# Mutating a minibinder against a DUF309 protein

The target was a DUF309 domain-containing protein from Archaea.

Target sequence: MVRDEPELERDAQRYSTQPLPPYRYLPGLHPHPQANPHGHSYGADDEPHPPWLPEKWRTLDGWCHGVDLCNAHFYWESHEAWEALWHAVPRRSAPHRFLQGLIKVSAALLKVRLAMLTGKDIAGAQSLAPAGLELLASIGRERYMGLALGEHIAALHVYFTPLERDELPDICASPLILLDD

Starting binder sequence: VEDIFKRLKGLSPKAVSDILFEALDNGTLTFEEVKEFIEKHGEKNEFIAFRMEIFMDLLKERR

Structure prediction before any mutation:
């Protein structure tokens, strides 16, 4: 349970049984999860993820856990989970581009959190968000890996609109990733 | 600078990018130094290149 951020708690459906980490990593404010001896994932196994198939997404725990992480505002952690999956599929394939897009969106959301808390600028989010959305759009499908992808892309476009005005979107209103039953 | 790069030899791509991220975050390396590393040593490993592009955007600030 993250104790110092009650405003980020949201009632989102969970898709994995893996517990959420004890803190949402923010560069410069928390121990690096993997590299710091006090990080919440220090010493974690970094073995390559085995190959996987998009149609078996319901049993792909790294995908489901990454969704849980992202929905709970653990944006560093969601990108780490999805990155392992991204590395395990053929380059330029649909799942490769799909995860690349979600990873860039998660990084943009992390930058929004950093800017909100520190007052620092949003330039990184302004590049990451459109790049991520372009990759997601390249999939060309209304549904993918249990996600209503067309609807999610549209929601993200609306959500990130304040960035065009050098303004921060409200992180508490970030779109949820909702997976099929 | 060269001491960090010597430490990176033989490490996994994930470990390399994690170390570079921390070095950027704490100011031990500049964005220029990391860009030079990627051009010189990281282009043969797309994992490092992808991670570091995201990490650098995550840490960059308007000047």
């Amino acid at each position: 349970m993250v104790r110092d951020e009650p405003e980020l708690e949201r009632d989102a459906q969970r898709y994995s049984t893996q517990p959420l980490p004890p803190y949402r990593y923010l560069p410069g404010l928390h121990p690096h999860p993997q590299a710091n001896p006090h990080g919440h994932s220090y010493g974690a196994d970094d073995e390559p993820h085995p190959p996987w198939l998009p149609e078996k997404w319901r049993t792909l725990d790294g995908w489901c856990h990454g969704v849980d992480l992202c929905n709970a505002h653990f944006y560093w952690e969601s990108h780490e989970a999805w990155e392992a999956l991204w590395h395990a599929v053929p380059r330029r394939s649909a799942p490769h581009r799909f995860l690349q897009g979600l990873i860039k969106v998660s990084a943009a959301l992390l930058k929004v959190r950093l800017a909100m808390l520190t007052g620092k600028d949003i330039a990184g989010a302004q590049s990451l968000a459109p790049a991520g959305l372009e990759l997601l759009a390249s999939i060309g499908r209304e549904r993918y890996m249990g996600l209503a992808l067309g609807e999610h892309i549209a929601a993200l476009h609306v959500y990130f609109t304040p960035l065009e005005r050098d303004e921060l979107p409200d992180i508490c209103a970030s779109p949820l990733i909702l997976l099929d039953d | 600078v060269e001491d960090i790069f010597k430490r990176l030899k033989g490490l996994s791509p994930k470990a390399v990018s994690d170390i570079l991220f921390e070095a950027l975050d704490n100011g031990t390396l500049t964005f220029e130094e990391v860009k030079e590393f990627i051009e010189k040593h990281g282009e043969k490993n797309e994992f490092i290149a992808f991670r570091m592009e995201i990490f650098m955007d995550l840490l960059k600030e308007r000047r």

Every structure and outcome here was computed, and none was measured in a lab.

## Helices 2 and 4 and the C-terminal tail

The first mutant, K60A, shortened a lysine in the binder's tail that lay against target A123 and G124 and made a backbone hydrogen bond to target K111. Its predicted affinity sank below that of the starting design, which remained the template, the best design so far and the basis for the next mutant. The alanine held no steady contact, and packing shifted along binder helix 4, so the long side chain probably helped seat this end of the binder.

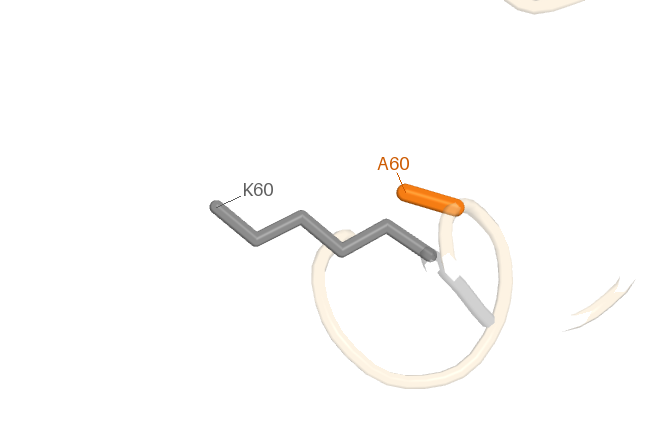
K60A, with the old binder laid onto the new pose, the old side chain gray and the new one orange; target residues, blue in close-ups, are too distant to appear here. These views use one predicted model apiece and draw its polar contacts as dashes; the text counts only contacts that most of the models share.

K14T replaced a helix 2 lysine that formed a salt bridge with target E80. Predicted binding moved downward, and the template stayed. The threonine only grazed target D46 and E80, and binder D57 lost its contacts with target S127 and L128. A short, neutral side chain presumably could not serve this acidic patch as lysine had.

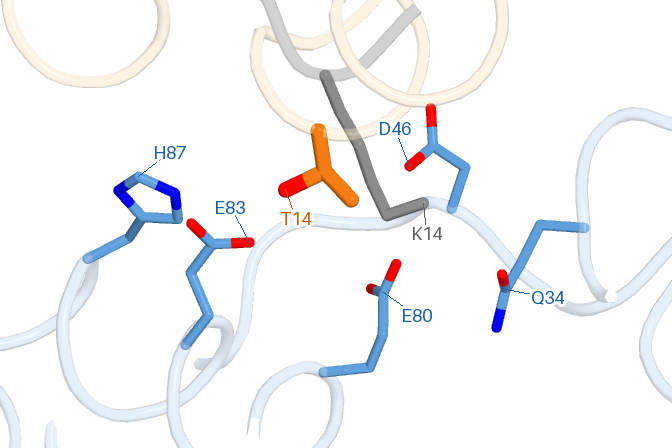
K14T, with target Q34, D46, E80, E83 and H87.

L58E changed a helix 4 leucine that nestled among target W76, L110, K111 and L114, with a backbone hydrogen bond to K111. The mutant was predicted to bind less tightly than the template and was dropped. The glutamate made only a salt bridge to target K111, which apparently did not repay the loss of packing in a largely hydrophobic site.

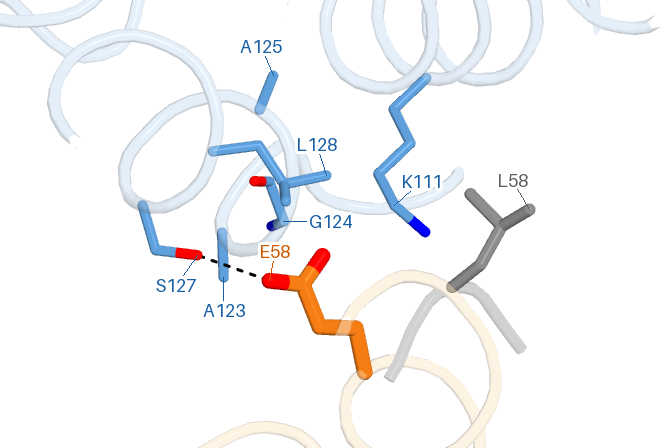
L58E, with the old binder laid onto the new pose, near target K111, A123, G124, S127 and L128.

R51N/K60E altered the helix 4 arginine that paired with target E80 and E83, together with the tail lysine that met target K111, A123 and G124. This mutant was expected to bind more weakly than the template and was not kept. Binder N51 hydrogen-bonded to target H79 and E83, while binder E60 found no lasting partner. Losing the salt bridges may have hurt, but removing K60 had already been unfavorable alone, so the blame could not be apportioned.

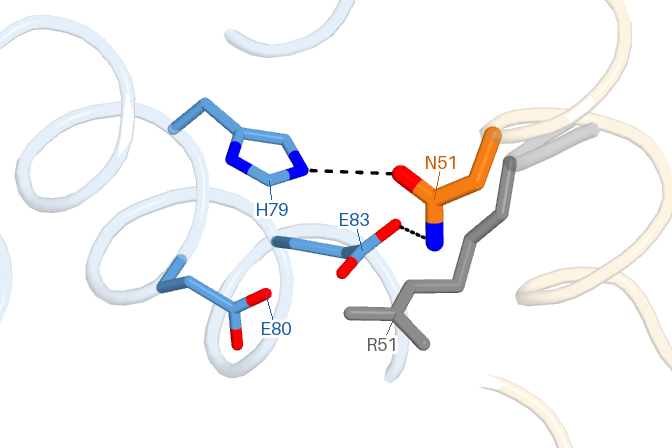
R51N, with target H79, E80 and E83.

## Helix 2 against the target's H32 loop

E22L exchanged a glutamate that rested on target H32. Modelled binding was stronger than the template's, and this mutant became the new template. The leucine rested on the same histidine, while binder I54 shifted from target L128 to I103. The contacts explained little, though a nonpolar side chain may lie against the ring more cheaply than a carboxylate, which must shed water.

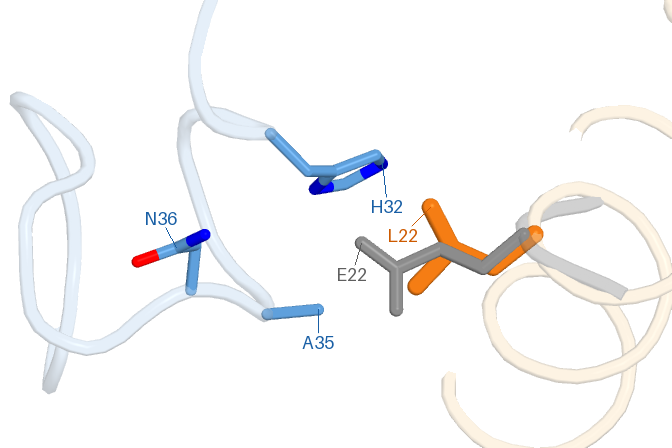
E22L, with target H32, A35 and N36.

Next door, F21V removed a ring that sat among target Y25, P27, H32 and W76. Computed affinity was far lower than the template's, and the phenylalanine stayed. The mutant could not be placed on the target with confidence, so there were no new contacts to read. Valine was probably too small to span this cluster of rings.

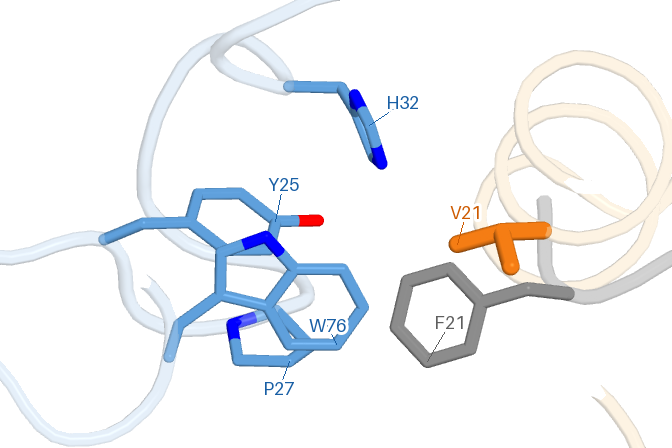
F21V, with target Y25, P27, H32 and W76.

## Helix 4 across the target's helices

E46L replaced a glutamate that leaned on target W86 and R91 and formed a salt bridge with the arginine. Predicted affinity fell below the template's, and the mutation was discarded. The leucine still touched target R91 but could not pair with its charge, the likely cost. Farther away, binder R62 lost its salt bridge to target D166.

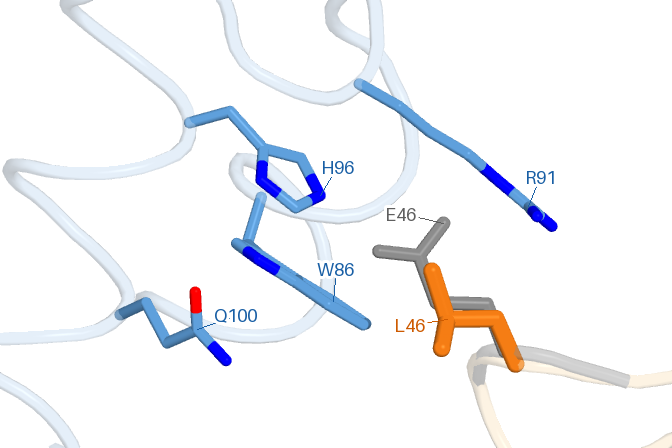
E46L, with target W86, R91, H96 and Q100.

F50I changed a phenylalanine lodged against target W86, Q100, I103 and K104. Predicted binding dropped steeply, leaving the template in place. The isoleucine reached only W86 and Q100 of that group, and binder I54 and L58 lost touch with target I103 and A107, respectively. Hydrophobicity alone seemed insufficient here without the ring's length and flat face.

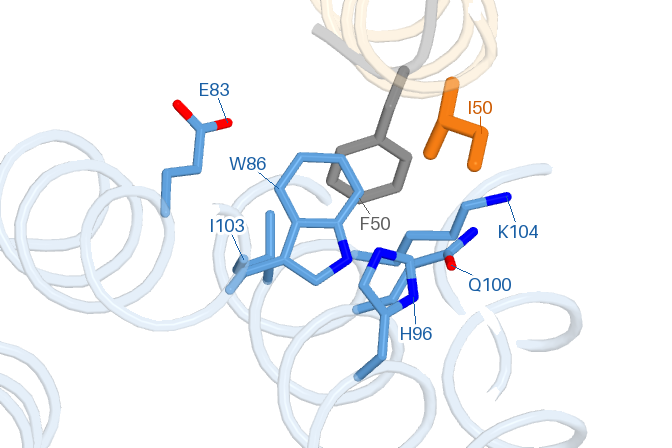
F50I, with target W86, Q100, I103 and K104.

L58V/R62F shortened the leucine, which in this template touched target A107, L110 and K111, and replaced a tail arginine that engaged target D121, Q126 and D166. The pair was modelled as binding less tightly than the template and was set aside. Both positions kept their backbone hydrogen bonds, but the valine packed only against target L110, and the phenylalanine lost the arginine's other contacts, including the D166 salt bridge. Either loss could have accounted for the result.

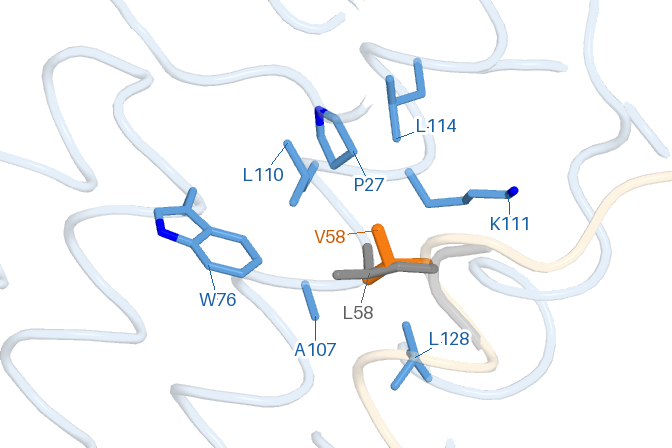
L58V, with target W76, A107, L110, K111 and L114.

F47R/D57N changed a phenylalanine lying on target W86 and H87, and an aspartate that hydrogen-bonded to target S127 and touched L128. The mutant was expected to bind more tightly than the template, and both mutations were carried forward alongside E22L. The arginine kept the ring's partners and added a salt bridge to target E83. The asparagine gave up the hydrogen bond and settled against target G124 and L128. Binder E46 also gained a hydrogen bond to target H96. Better charge pairing at 47 and a neutral side chain at 57 were both plausible causes, but neither was tested alone against the template.

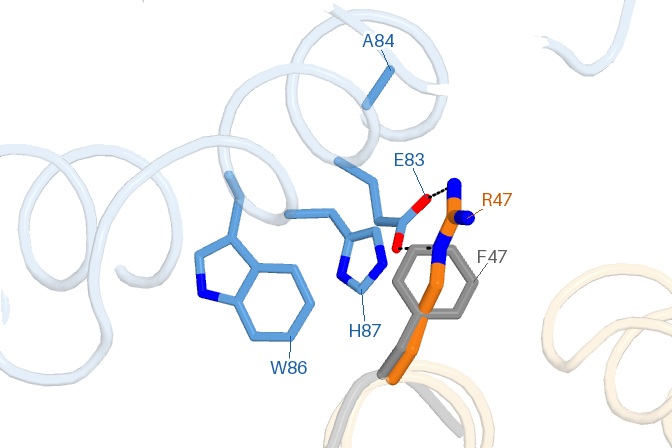
F47R, with target E83, A84, W86 and H87.

## The rim and the hydrophobic center

E61Y replaced a tail glutamate that touched target K120. Predicted affinity stayed about level with that of the template, which was retained. The tyrosine contacted target K120 and D121, but binder L58 and K60 lost some packing, so gains and losses may have cancelled.

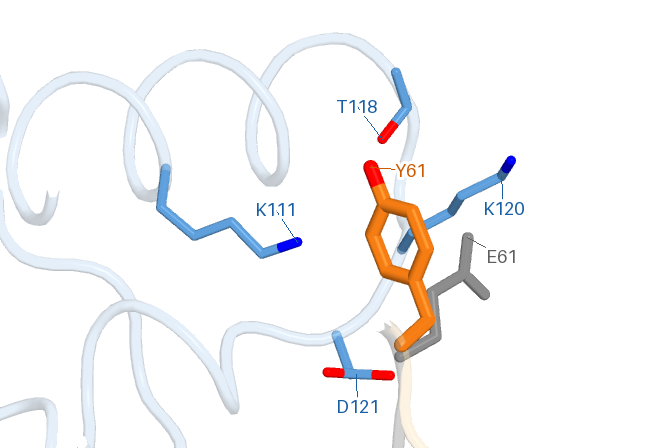
E61Y, with target K111, T118, K120 and D121.

F21H/I54V altered the ring among target Y25, P27, H32 and W76, and the isoleucine seated on target I103, K104 and A107. Computed binding went sharply downward, and neither mutation was kept. The histidine hydrogen-bonded to target Y25 but lost P27, and the valine merely brushed target H79, I103 and A107. As with F21V, the result suggested a need for hydrophobic bulk, although here the two positions could not be separated.

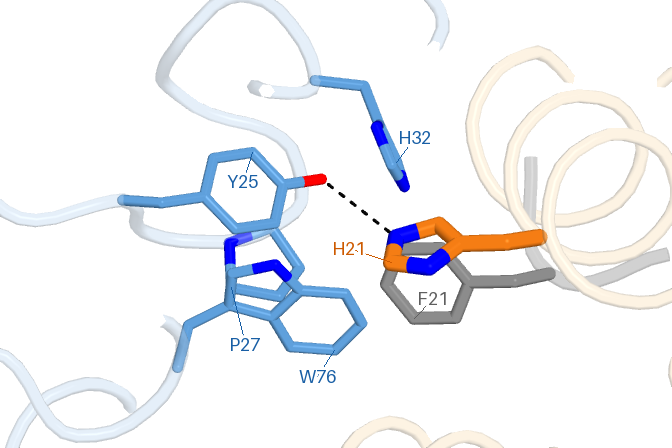
F21H, with target Y25, P27, H32 and W76.

R63N changed the binder's C-terminal residue, which had no stable partner on the target. The mutant was predicted to bind about as tightly as the template and was not adopted. The asparagine only skimmed target D121, consistent with a chain end that contributed little.

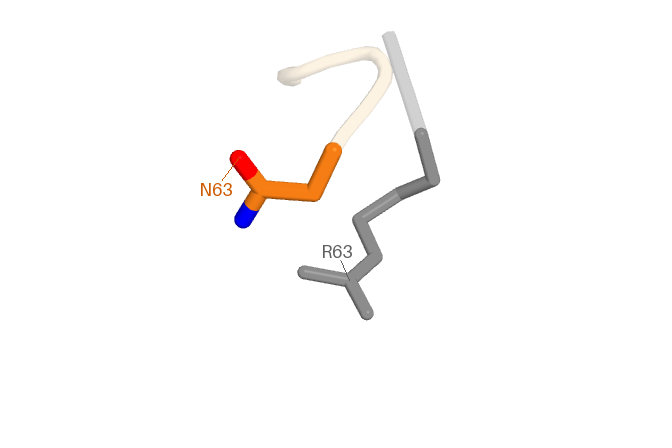
R63N, with no target residue near enough to draw.

D25E lengthened a helix 2 aspartate that hydrogen-bonded to the backbone of target G28. It was expected to bind about as well as the template, which stayed. The glutamate preserved that bond and added packing against the glycine, so either acid seemed able to do the job.

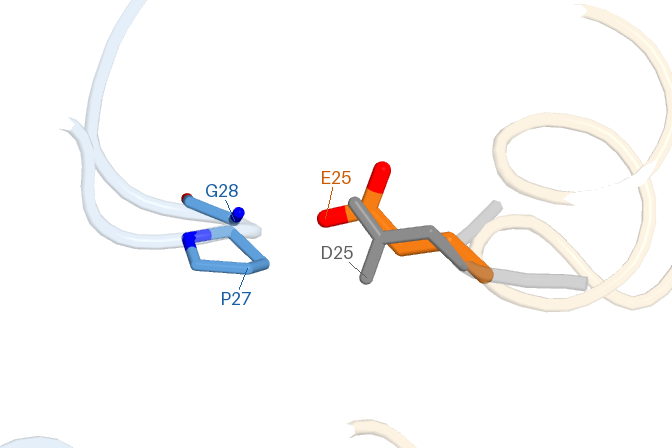
D25E, with target P27 and G28.

L58I/R63N combined the change at the free chain end with an isomer of the leucine that now touched target W76, A107, L110 and K111. Modelled binding was on par with the template's, and the pair was not taken up. The isoleucine kept the backbone hydrogen bond and all the packing except that against target K111, while binder N63 stayed unengaged. Taken with the glutamate and valine mutants, this suggested that position 58 needed a full-sized aliphatic side chain, with some freedom in its branching.

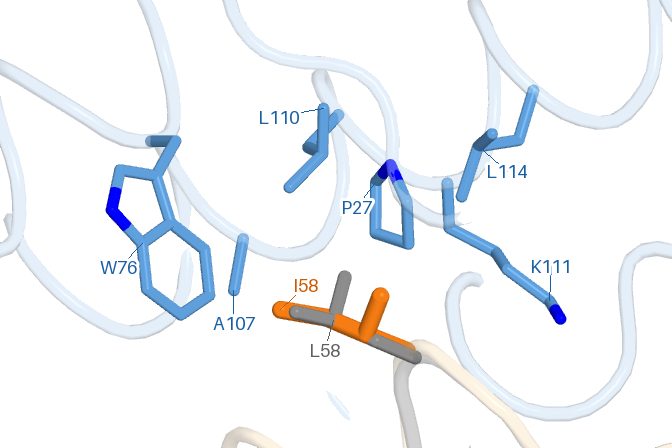
L58I, with target W76, A107, L110 and K111.

N26K put a positive charge at a helix 2 position that made no regular contact with the target. Computed affinity was similar, and the template was unchanged. The lysine found no partner either, probably because it lay outside the interface.

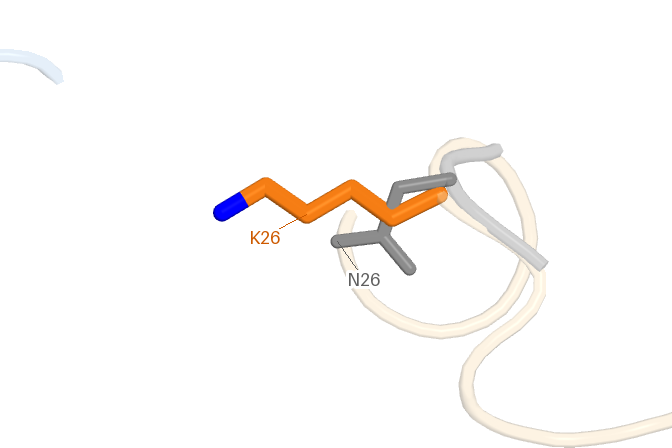
N26K, with no target residue within drawing range.

L22E/N57D restored the starting acids in place of the leucine on target H32 and the asparagine on target G124 and L128. Predicted affinity sank far below that of the template, which was kept. Yet the glutamate added contacts with target A35 and N36, and the aspartate formed a salt bridge to target K111 and a hydrogen bond to the G124 backbone. Those local contacts did not explain the drop. The cost of desolvating the carboxylates may have contributed, as may binder E46 losing its packing against target W86 and R91. The result agreed with the earlier gain from E22L but did not isolate position 57.

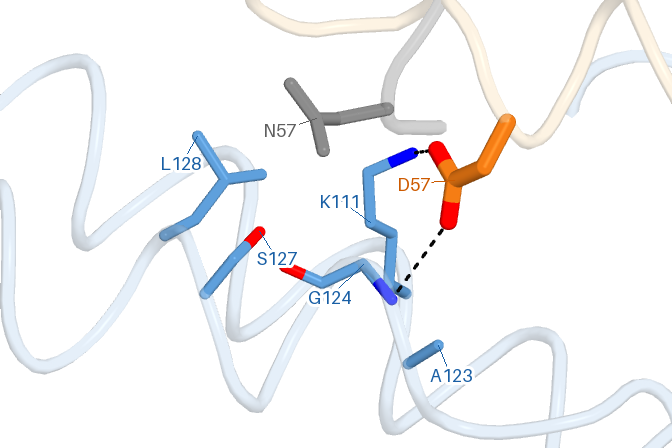
N57D, with target K111, A123, G124, S127 and L128.

K9E/R63N changed two binder loop residues, neither in sustained contact with the target. Predicted binding showed no real movement, and the template stood. Neither new side chain engaged the target, so even the charge reversal was presumably too remote to matter.

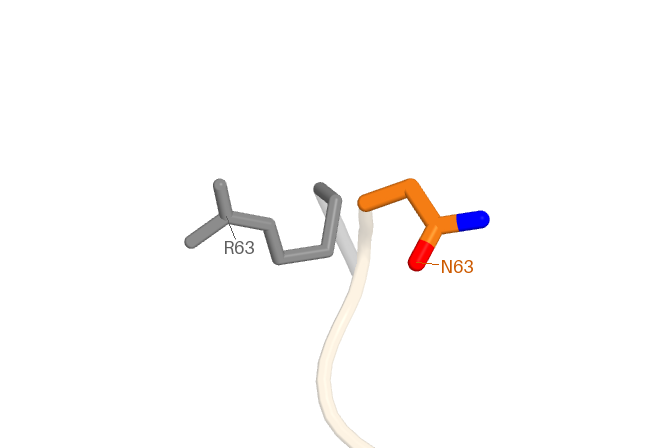
R63N from the K9E/R63N mutant, with no target residue close enough to show.

## The whole interface

The best design was E22L/F47R/D57N. It was predicted to bind far better than the starting design, and its interface was modelled with confidence.

Final binder sequence: VEDIFKRLKGLSPKAVSDILFLALDNGTLTFEEVKEFIEKHGEKNERIAFRMEIFMNLLKERR

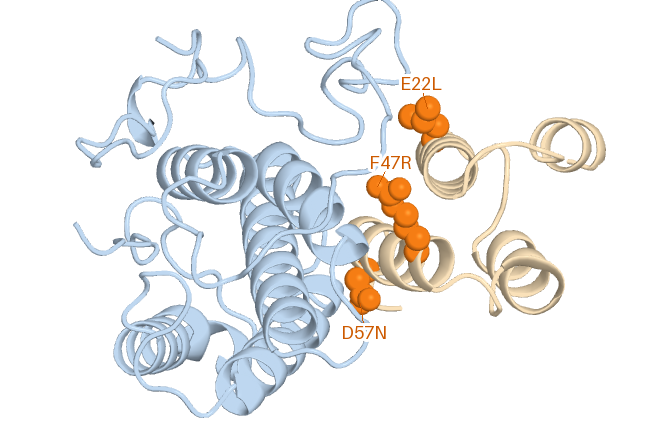
The final complex, with the target pale blue, the binder pale orange and the side chains that differ from the start as orange spheres.

The predictions favored a binder anchored by phenylalanines: F21 among target Y25, P27, H32 and W76, and F50 against target W86, Q100, I103 and K104. Around these they favored aliphatic bulk, with leucine at binder position 22 on target H32, and leucine or isoleucine at 58 near target A107 and L110. Binder I54 probably belonged in this group, though it was changed only in a pair.

The favored charges complemented the target's, with binder K14 facing target E80 and binder E46 beside target R91 and H96. Evidence from paired mutations also supported binder R47 and R51 at the target's E80 and E83 patch, binder R62 at target D166, and a neutral asparagine at binder position 57. In the binder's tail, K60 was worth keeping, while binder positions 9, 25, 26, 61 and 63 tolerated the substitutions tried.

The predictions argued against shrinking the aromatic anchors, stripping charges that had partners on the target, and placing acids at binder positions 22, 58 and perhaps 57, even where an acid offered a new hydrogen bond or salt bridge.